Side-chain replacements in a minibinder against ribosomal protein uL24

A lone histidine supplies the only aromatic ring at the binding site on large ribosomal subunit protein uL24 from Carboxydothermus hydrogenoformans. It shares the site with lysines, arginines, polar groups and a few aliphatic side chains. The binder is a 75-residue helical miniprotein. All structures, and every judgment of how a change affects binding, are computed rather than measured.

Target sequence: MPKLKVKKGDMVLVIAGKDKDKKGKIVQVLPKENRVVVEGVNIVKRHTRPNPKLPQGGIVEKEAPIHVSNVMVICPSCGKPTRVGKKFLADGKKIRVCKKCGESLDR

Starting binder sequence: MSEIERELRRLFRRAIREEGGLDMDENEQMNFLRDKFDENRAALGFEDDESYDPGSEDAMFIRRIREEVIAEFRQ

The two are predicted to dock like this:
């Protein structure tokens, strides 16, 4: 299983599917499935059983996962969609960097 | 077109037409076809993890083929 290069909180651009060109924040990473859940992206209707938060139950809209290869991280420094690079700090710590501007993606 | 591209198109067309893809929306079809690729990566010669990087040549190639096949069925 490949190690995902994205994290919860990353802003991403959707580059495929019906939500192409939408931007949103990753709210969940599903590494076993190679998927992410992006706020406002891939909204589907779900039948929800009654529970304390929704006593009557019903149909709710919720973001469904999309494959990680369908999003690109938006660099907070330069604002461009980018591939994620790696750099090793002096102490051996690995950080993610923007391949376009070189700034850290780990803020 | 290359033999690999021909095999991918055949795999994806079968998945849409014969394996339930006609009942899916476009995002579901994109995910479904990606899973079909992942299940066949070794047989298709894609043994490394490059295709999981959305900006890699492999990922762009596979995304293009998925989009083109889906478009054939969605008009």
């Amino acid at each position: 299983m490949p190690k995902l290069k994205v994290k919860k909180g990353d802003m991403v651009l959707v580059i495929a599917g019906k939500d192409k060109d939408k931007k949103g924040k990753i709210v969940q990473v599903l590494p076993k499935e190679n998927r992410v859940v992006v706020e406002g992206v891939n909204i589907v209707k779900r039948h929800t059983r009654p529970n304390p938060k929704l006593p009557q139950g019903g149909i709710v809209e919720k973001e469904a996962p999309i494959h990680v290869s369908n999003v690109m991280v938006i660099c907070p420094s330069c604002g461009k969609p980018t591939r994620v690079g790696k750099k090793f700090l002096a102490d051996g710590k690995k950080i993610r960097v923007c391949k376009k501007c070189g700034e850290s993606l780990d803020r | 077109m290359s033999e690999i591209e021909r095999e991918l198109r055949r795999l994806f067309r079968r998945a849409i037409r014969e394996e339930g893809g006609l009942d899916m929306d476009e995002n579901e079809q994109m995910n479904f076809l990606r899973d079909k690729f992942d299940e066949n990566r070794a047989a298709l010669g894609f043994e490394d993890d490059e295709s999981y990087d959305p900006g890699s040549e492999d990922a762009m190639f596979i995304r293009r083929i998925r989009e083109e096949v889906i478009a054939e069925f969605r008009q």

Helix 2 of the starting binder places N27 against target K18, D19 and N42, and N31 against the backbone of target P65 and H67. Binder D25 and D35 form salt bridges with target K18 and R35, respectively, while binder E50 and D53 both pair with target R83. Each variant is made from, and compared with, the best design so far, called the incumbent.

(1) R34→M/Y52→N/R63→L ranks better than the starting design and becomes the incumbent. Binder M34 keeps the arginine's contact with target H67 and exchanges a hydrogen bond to S69 for packing. In helix 4, binder L63 still lies against target I15 and A16 but cannot bond to the S69 backbone. Binder N52 gives up the tyrosine's contacts with target P2, N34 and H67, while binder D38 gains a hydrogen bond to target N34. Nonpolar side chains may suit positions 34 and 63 better than arginine, although no replacement is tested alone.

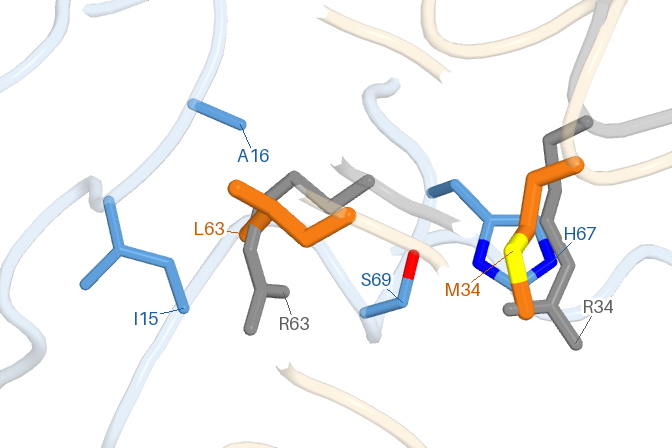
R63→L and R34→M beside target I15, A16, H67 and S69, with old side chains in gray, new ones in orange and target residues in blue. Only one of the repeated predictions is pictured each time, with dashes for its possible hydrogen bonds; the text follows the consensus of the predictions, so the two can differ.

(2) M34→N/D38→M/L63→Y ranks far worse, and the variant cannot be placed reliably on the target. In the incumbent, D38 hydrogen-bonds to target N34 and H67, a role methionine is poorly equipped to fill. Asparagine also offers less nonpolar surface to target H67, and tyrosine may be too bulky beside target I15 and A16.

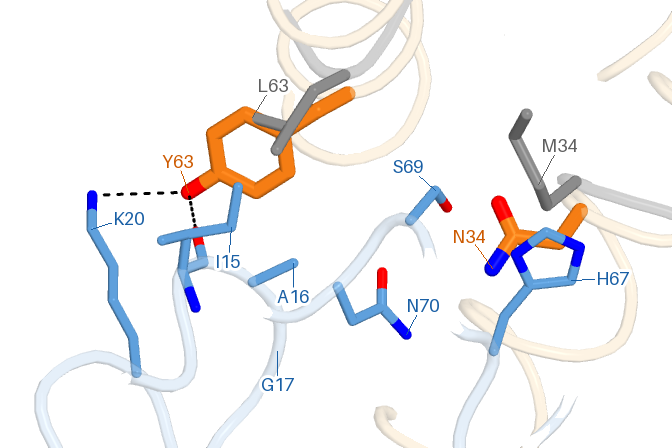
L63→Y and M34→N with target I15, A16, H67, S69 and neighboring residues.

(3) E26→L/N27→F/M34→I/D38→V is predicted to weaken binding greatly. No dependable model of the complex emerges. Phenylalanine cannot reproduce the hydrogen bonds from binder N27 to target D19, N42 and the K18 backbone, and valine cannot make those of binder D38. Hydrophobic side chains probably leave these polar partners unsatisfied.

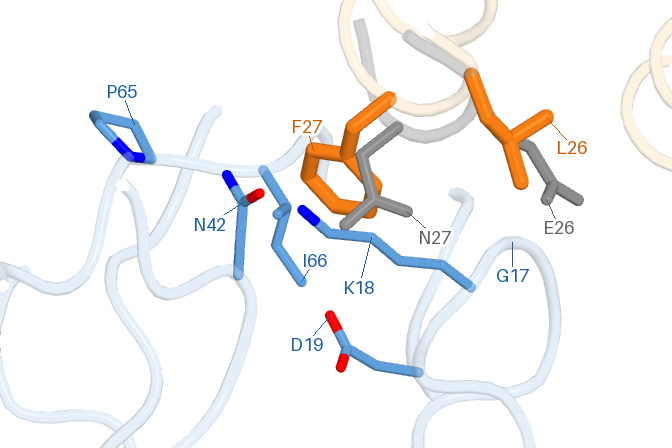
N27→F and E26→L near target G17, K18, D19 and N42.

(4) With D49→L/S56→A, predicted affinity decreases. Binder position 49 loses a marginal contact with target K5, and position 56 still only grazes target R83. Elsewhere, despite some new contacts, binder L63 leaves target I15 and A16, and binder E50 switches its salt bridge from target R83 to K5. The cost may therefore be indirect.

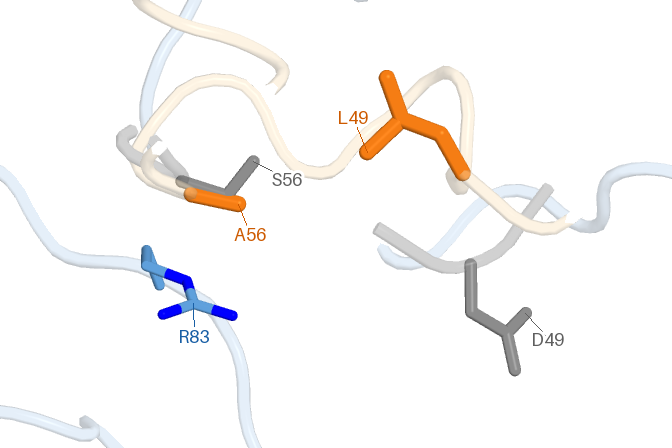
S56→A and D49→L shown with target R83.

(5) D35→E/D49→N/R66→M/E67→D is far inferior by the score. Binder E35 preserves the salt bridge to target R35, but M66 loses the hydrogen bonds to target S69 and N70, and the shorter binder D67 no longer pairs with target K20. Binder D38 also loses its hydrogen bonds. Weaker polar anchoring of helices 2 and 4 is a plausible cause.

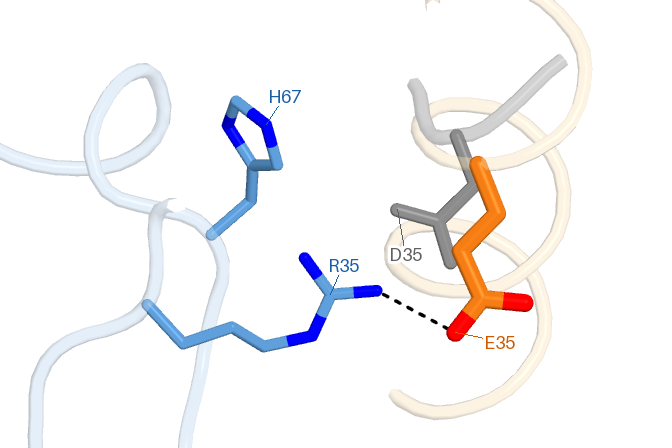
D35→E beside target R35 and H67.

(6) N27→D/N31→D/M34→L/D38→E is expected to be a much weaker binder, and its position on the target is uncertain. Both binder asparagines hydrogen-bond to the target backbone in the incumbent. Aspartate has nearly the same shape but lacks the amide donor, and at position 27 it would bring a negative charge close to target D19.

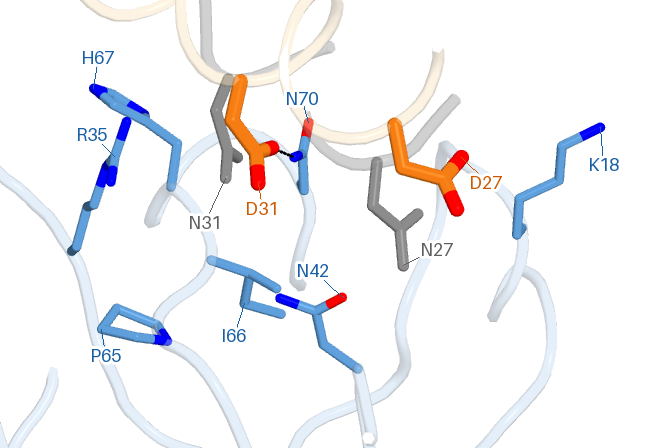
N31→D and N27→D among target K18, R35, N42, P65, H67 and N70.

(7) Predicted affinity decreases sharply for N27→E/D35→N/D53→P, which yields no reliable binding geometry. The replacements remove the binder charges that pair with target R35, K5 and R83, and put an acid in place of the N27 amide. Any of these could account for the result.

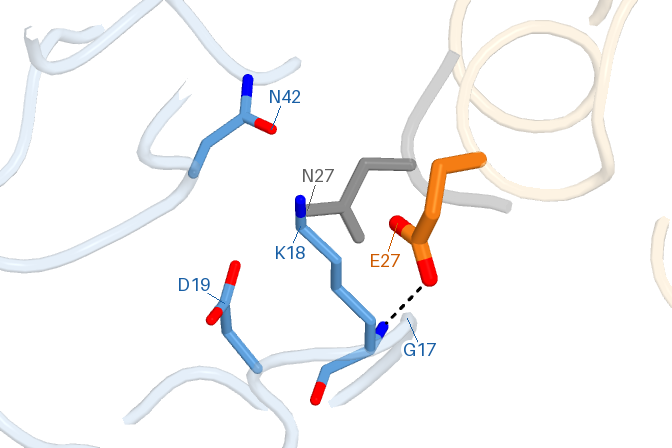
N27→E next to target G17, K18, D19 and N42.

(8) N31→L/L63→A ranks far below the incumbent, with no trustworthy placement. Leucine cannot make the hydrogen bonds that link binder N31 to target N70 and the backbone of P65 and H67. Alanine would cover less of target I15 and A16, so both polar and nonpolar contacts may suffer.

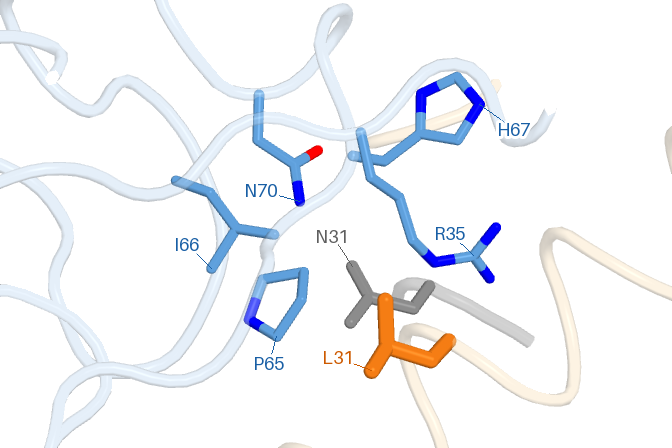
N31→L with target R35, P65, I66, H67 and N70.

(9) E7→R/M30→Q/E39→K/A42→I is predicted to strengthen binding, and all four replacements are carried forward. Binder Q30 rests on target A16, whereas methionine only brushed A16, G17 and N70. The other three positions have no persistent target contact before or after. Binder L63 loses target A16 and binder R66 loses its bond to target S69, so the contacts do not clearly explain the gain.

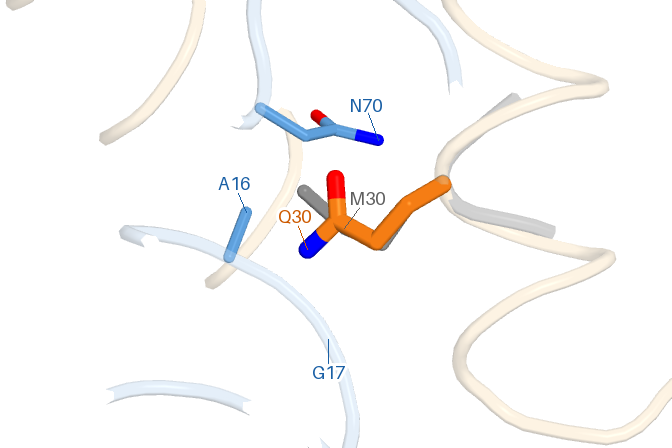
M30→Q beside target A16, G17 and N70.

(10) Q30→M/P54→E/G55→H ranks far worse than the new incumbent. Binder H55 gains hydrogen bonds to target V71 and R83 and lies against M72, while binder M30 meets target A16 and G17. However, glutamate loses the proline's packing against target S69 and V71, and the salt bridge from binder E67 to target K20 disappears. Replacing both proline and glycine may reshape the binder loop at a cost that the new contacts do not repay.

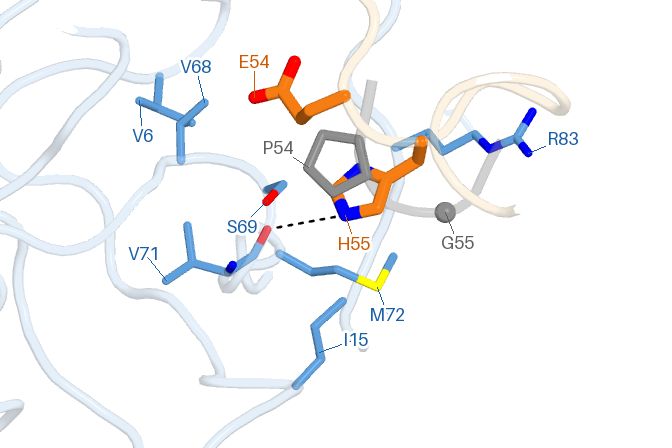
P54→E and G55→H with target V68, S69, V71, M72, R83 and nearby residues.

(11) Q30→N/D35→W/D53→E/S56→R is predicted to weaken binding substantially. Its bound arrangement is unresolved. Tryptophan cannot form the salt bridge to target R35, and arginine at binder position 56 would place a like charge near target R83. The effect of lengthening the acid at position 53 cannot be separated from these changes.

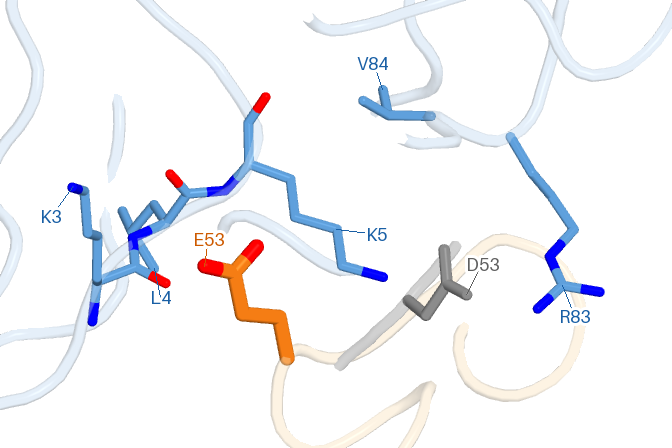
D53→E, with the variant laid onto the incumbent's pose, near target K3, L4, K5, R83 and V84.

(12) For N27→H/N31→D/D53→E/G55→Y, predicted affinity decreases steeply, and no convincing complex is obtained. Both backbone-binding asparagines of the binder are again replaced, one by a ring and one by an acid, which probably disturbs their hydrogen bonds. Tyrosine also adds bulk where glycine only skimmed target M72 and R83.

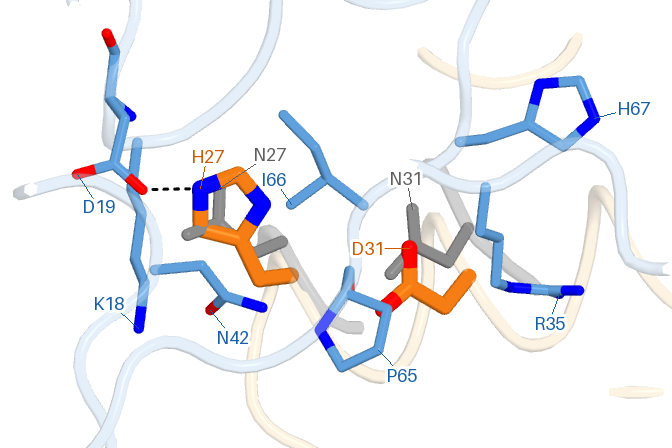
N27→H and N31→D among target K18, D19, R35, N42, P65 and H67.

(13) N27→D/P54→E/R66→K is much inferior by the score and lacks a well-defined position on the target. Aspartate may be repelled by target D19, and glutamate removes the proline ring that sits against target S69. Lysine retains the charge of binder R66 but may not reproduce its hydrogen bond to target N70.

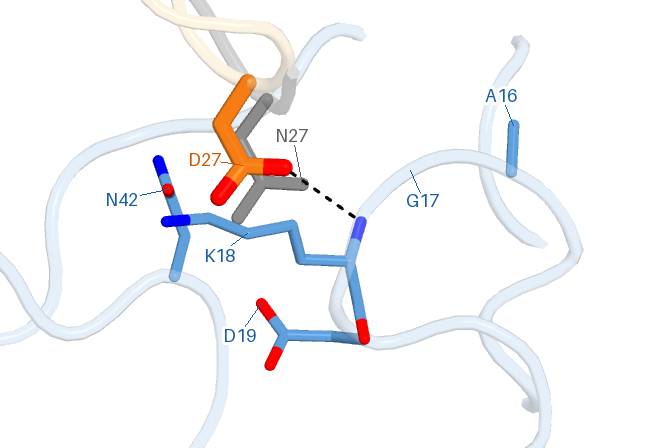
N27→D beside target A16, G17, K18, D19 and N42.

(14) D25→S/E26→R/D35→I/L63→Y is expected to be a far weaker binder. Its contacts cannot be assigned with confidence. The acids that pair with target K18 and R35 are gone, and an arginine takes a position adjacent to target K18. Poorer charge complementarity is a likely factor, possibly compounded by the larger side chain facing target I15.

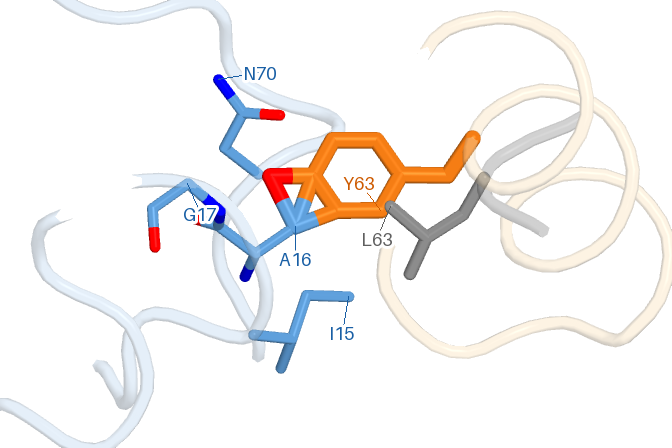
L63→Y with target I15, A16, G17 and N70.

(15) E50→Q/S56→F ranks far worse, leaving the binding mode undetermined. Both binder positions make only glancing contact with target R83 in the incumbent, so the contacts do not explain so large a drop. Loss of a nearby negative charge and crowding by phenylalanine are both possible.

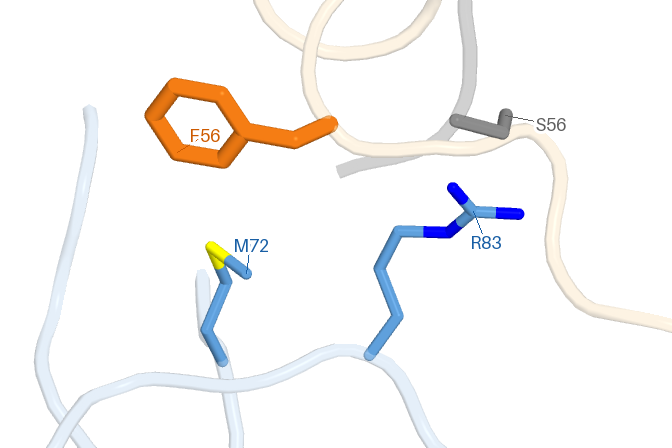
S56→F near target M72 and R83.

(16) D53→W/P54→E/S56→W brings a large decrease in predicted affinity, with no credible docked structure. Binder D53 forms salt bridges with target K5 and R83, which tryptophan cannot do. Two bulky rings and the loss of proline may also distort this short binder loop.

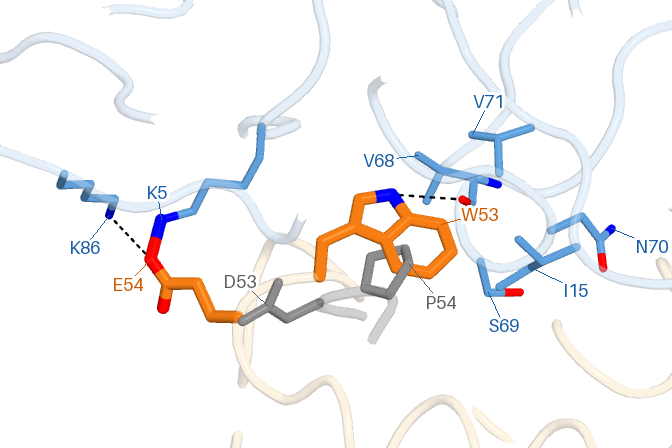
D53→W and P54→E with target K5, V68, S69, V71 and surrounding residues.

(17) Q30→W/R66→E is predicted to weaken binding severely, and its orientation on the target is unreliable. Tryptophan may not fit where binder Q30 meets target A16. Glutamate reverses the charge at binder position 66 and removes the guanidinium group, the likely donor to target N70.

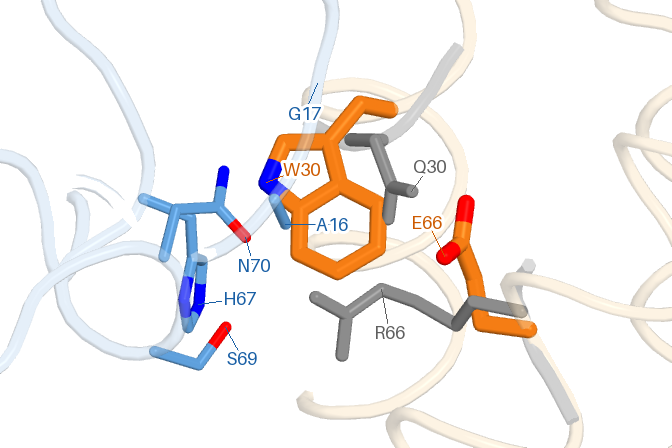
Q30→W and R66→E, with the variant laid onto the incumbent's pose, near target A16, G17, H67, S69 and N70.

(18) N40→R/E47→D is superior by the score and becomes the incumbent. Neither binder position holds a lasting contact with the target, before or after replacement. Elsewhere, binder N52 comes to rest on target P2, and binder P54 loses contact with target V71. These small shifts offer no clear explanation.

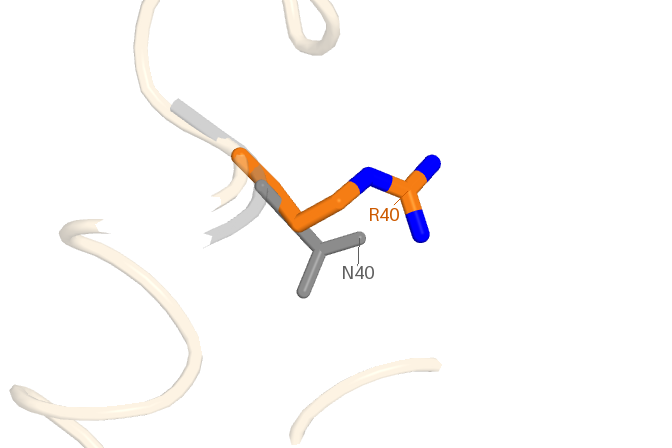
N40→R, with no target residue close enough to be drawn.

Variant 18 is the best design overall. It ranks far better than the starting binder, and its interface is predicted with confidence. It combines the replacements of variants 1, 9 and 18: E7→R/M30→Q/R34→M/E39→K/N40→R/A42→I/E47→D/Y52→N/R63→L.

Final binder sequence: MSEIERRLRRLFRRAIREEGGLDMDENEQQNFLMDKFDKRRIALGFDDDESNDPGSEDAMFILRIREEVIAEFRQ

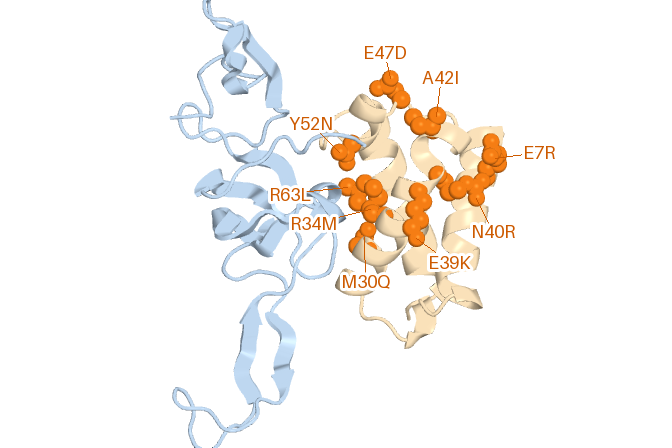
The whole final complex, with the target in pale blue, the binder in pale orange and side chains that differ from the start as orange spheres.

Against this target, the predictions favor a binder with a hydrogen-bonding core on helix 2. Binder N27 engages target K18, D19 and N42, binder N31 engages target P65, H67 and N70, and binder D38 bonds to target N34 and H67. Around this core, acids at binder positions 25, 35, 50, 53 and 67 meet the basic target residues K18, R35, R83, K5 and K20, and binder R66 bonds to target N70. The favored packing comes from moderately sized side chains: binder M34 on target H67 and S69, L63 on target I15 and A16, Q30 on target A16, and P54 on target S69.

The predictions disfavor variants that put acids or hydrophobic groups in place of the two core asparagines, remove salt-bridging acids, replace binder R66, or introduce aromatic rings at binder positions 30, 53, 55, 56 or 63. Added positive charge appears acceptable at positions that do not contact the target. Because every variant carries several replacements, these preferences are inferred from combinations and are not established for any single position.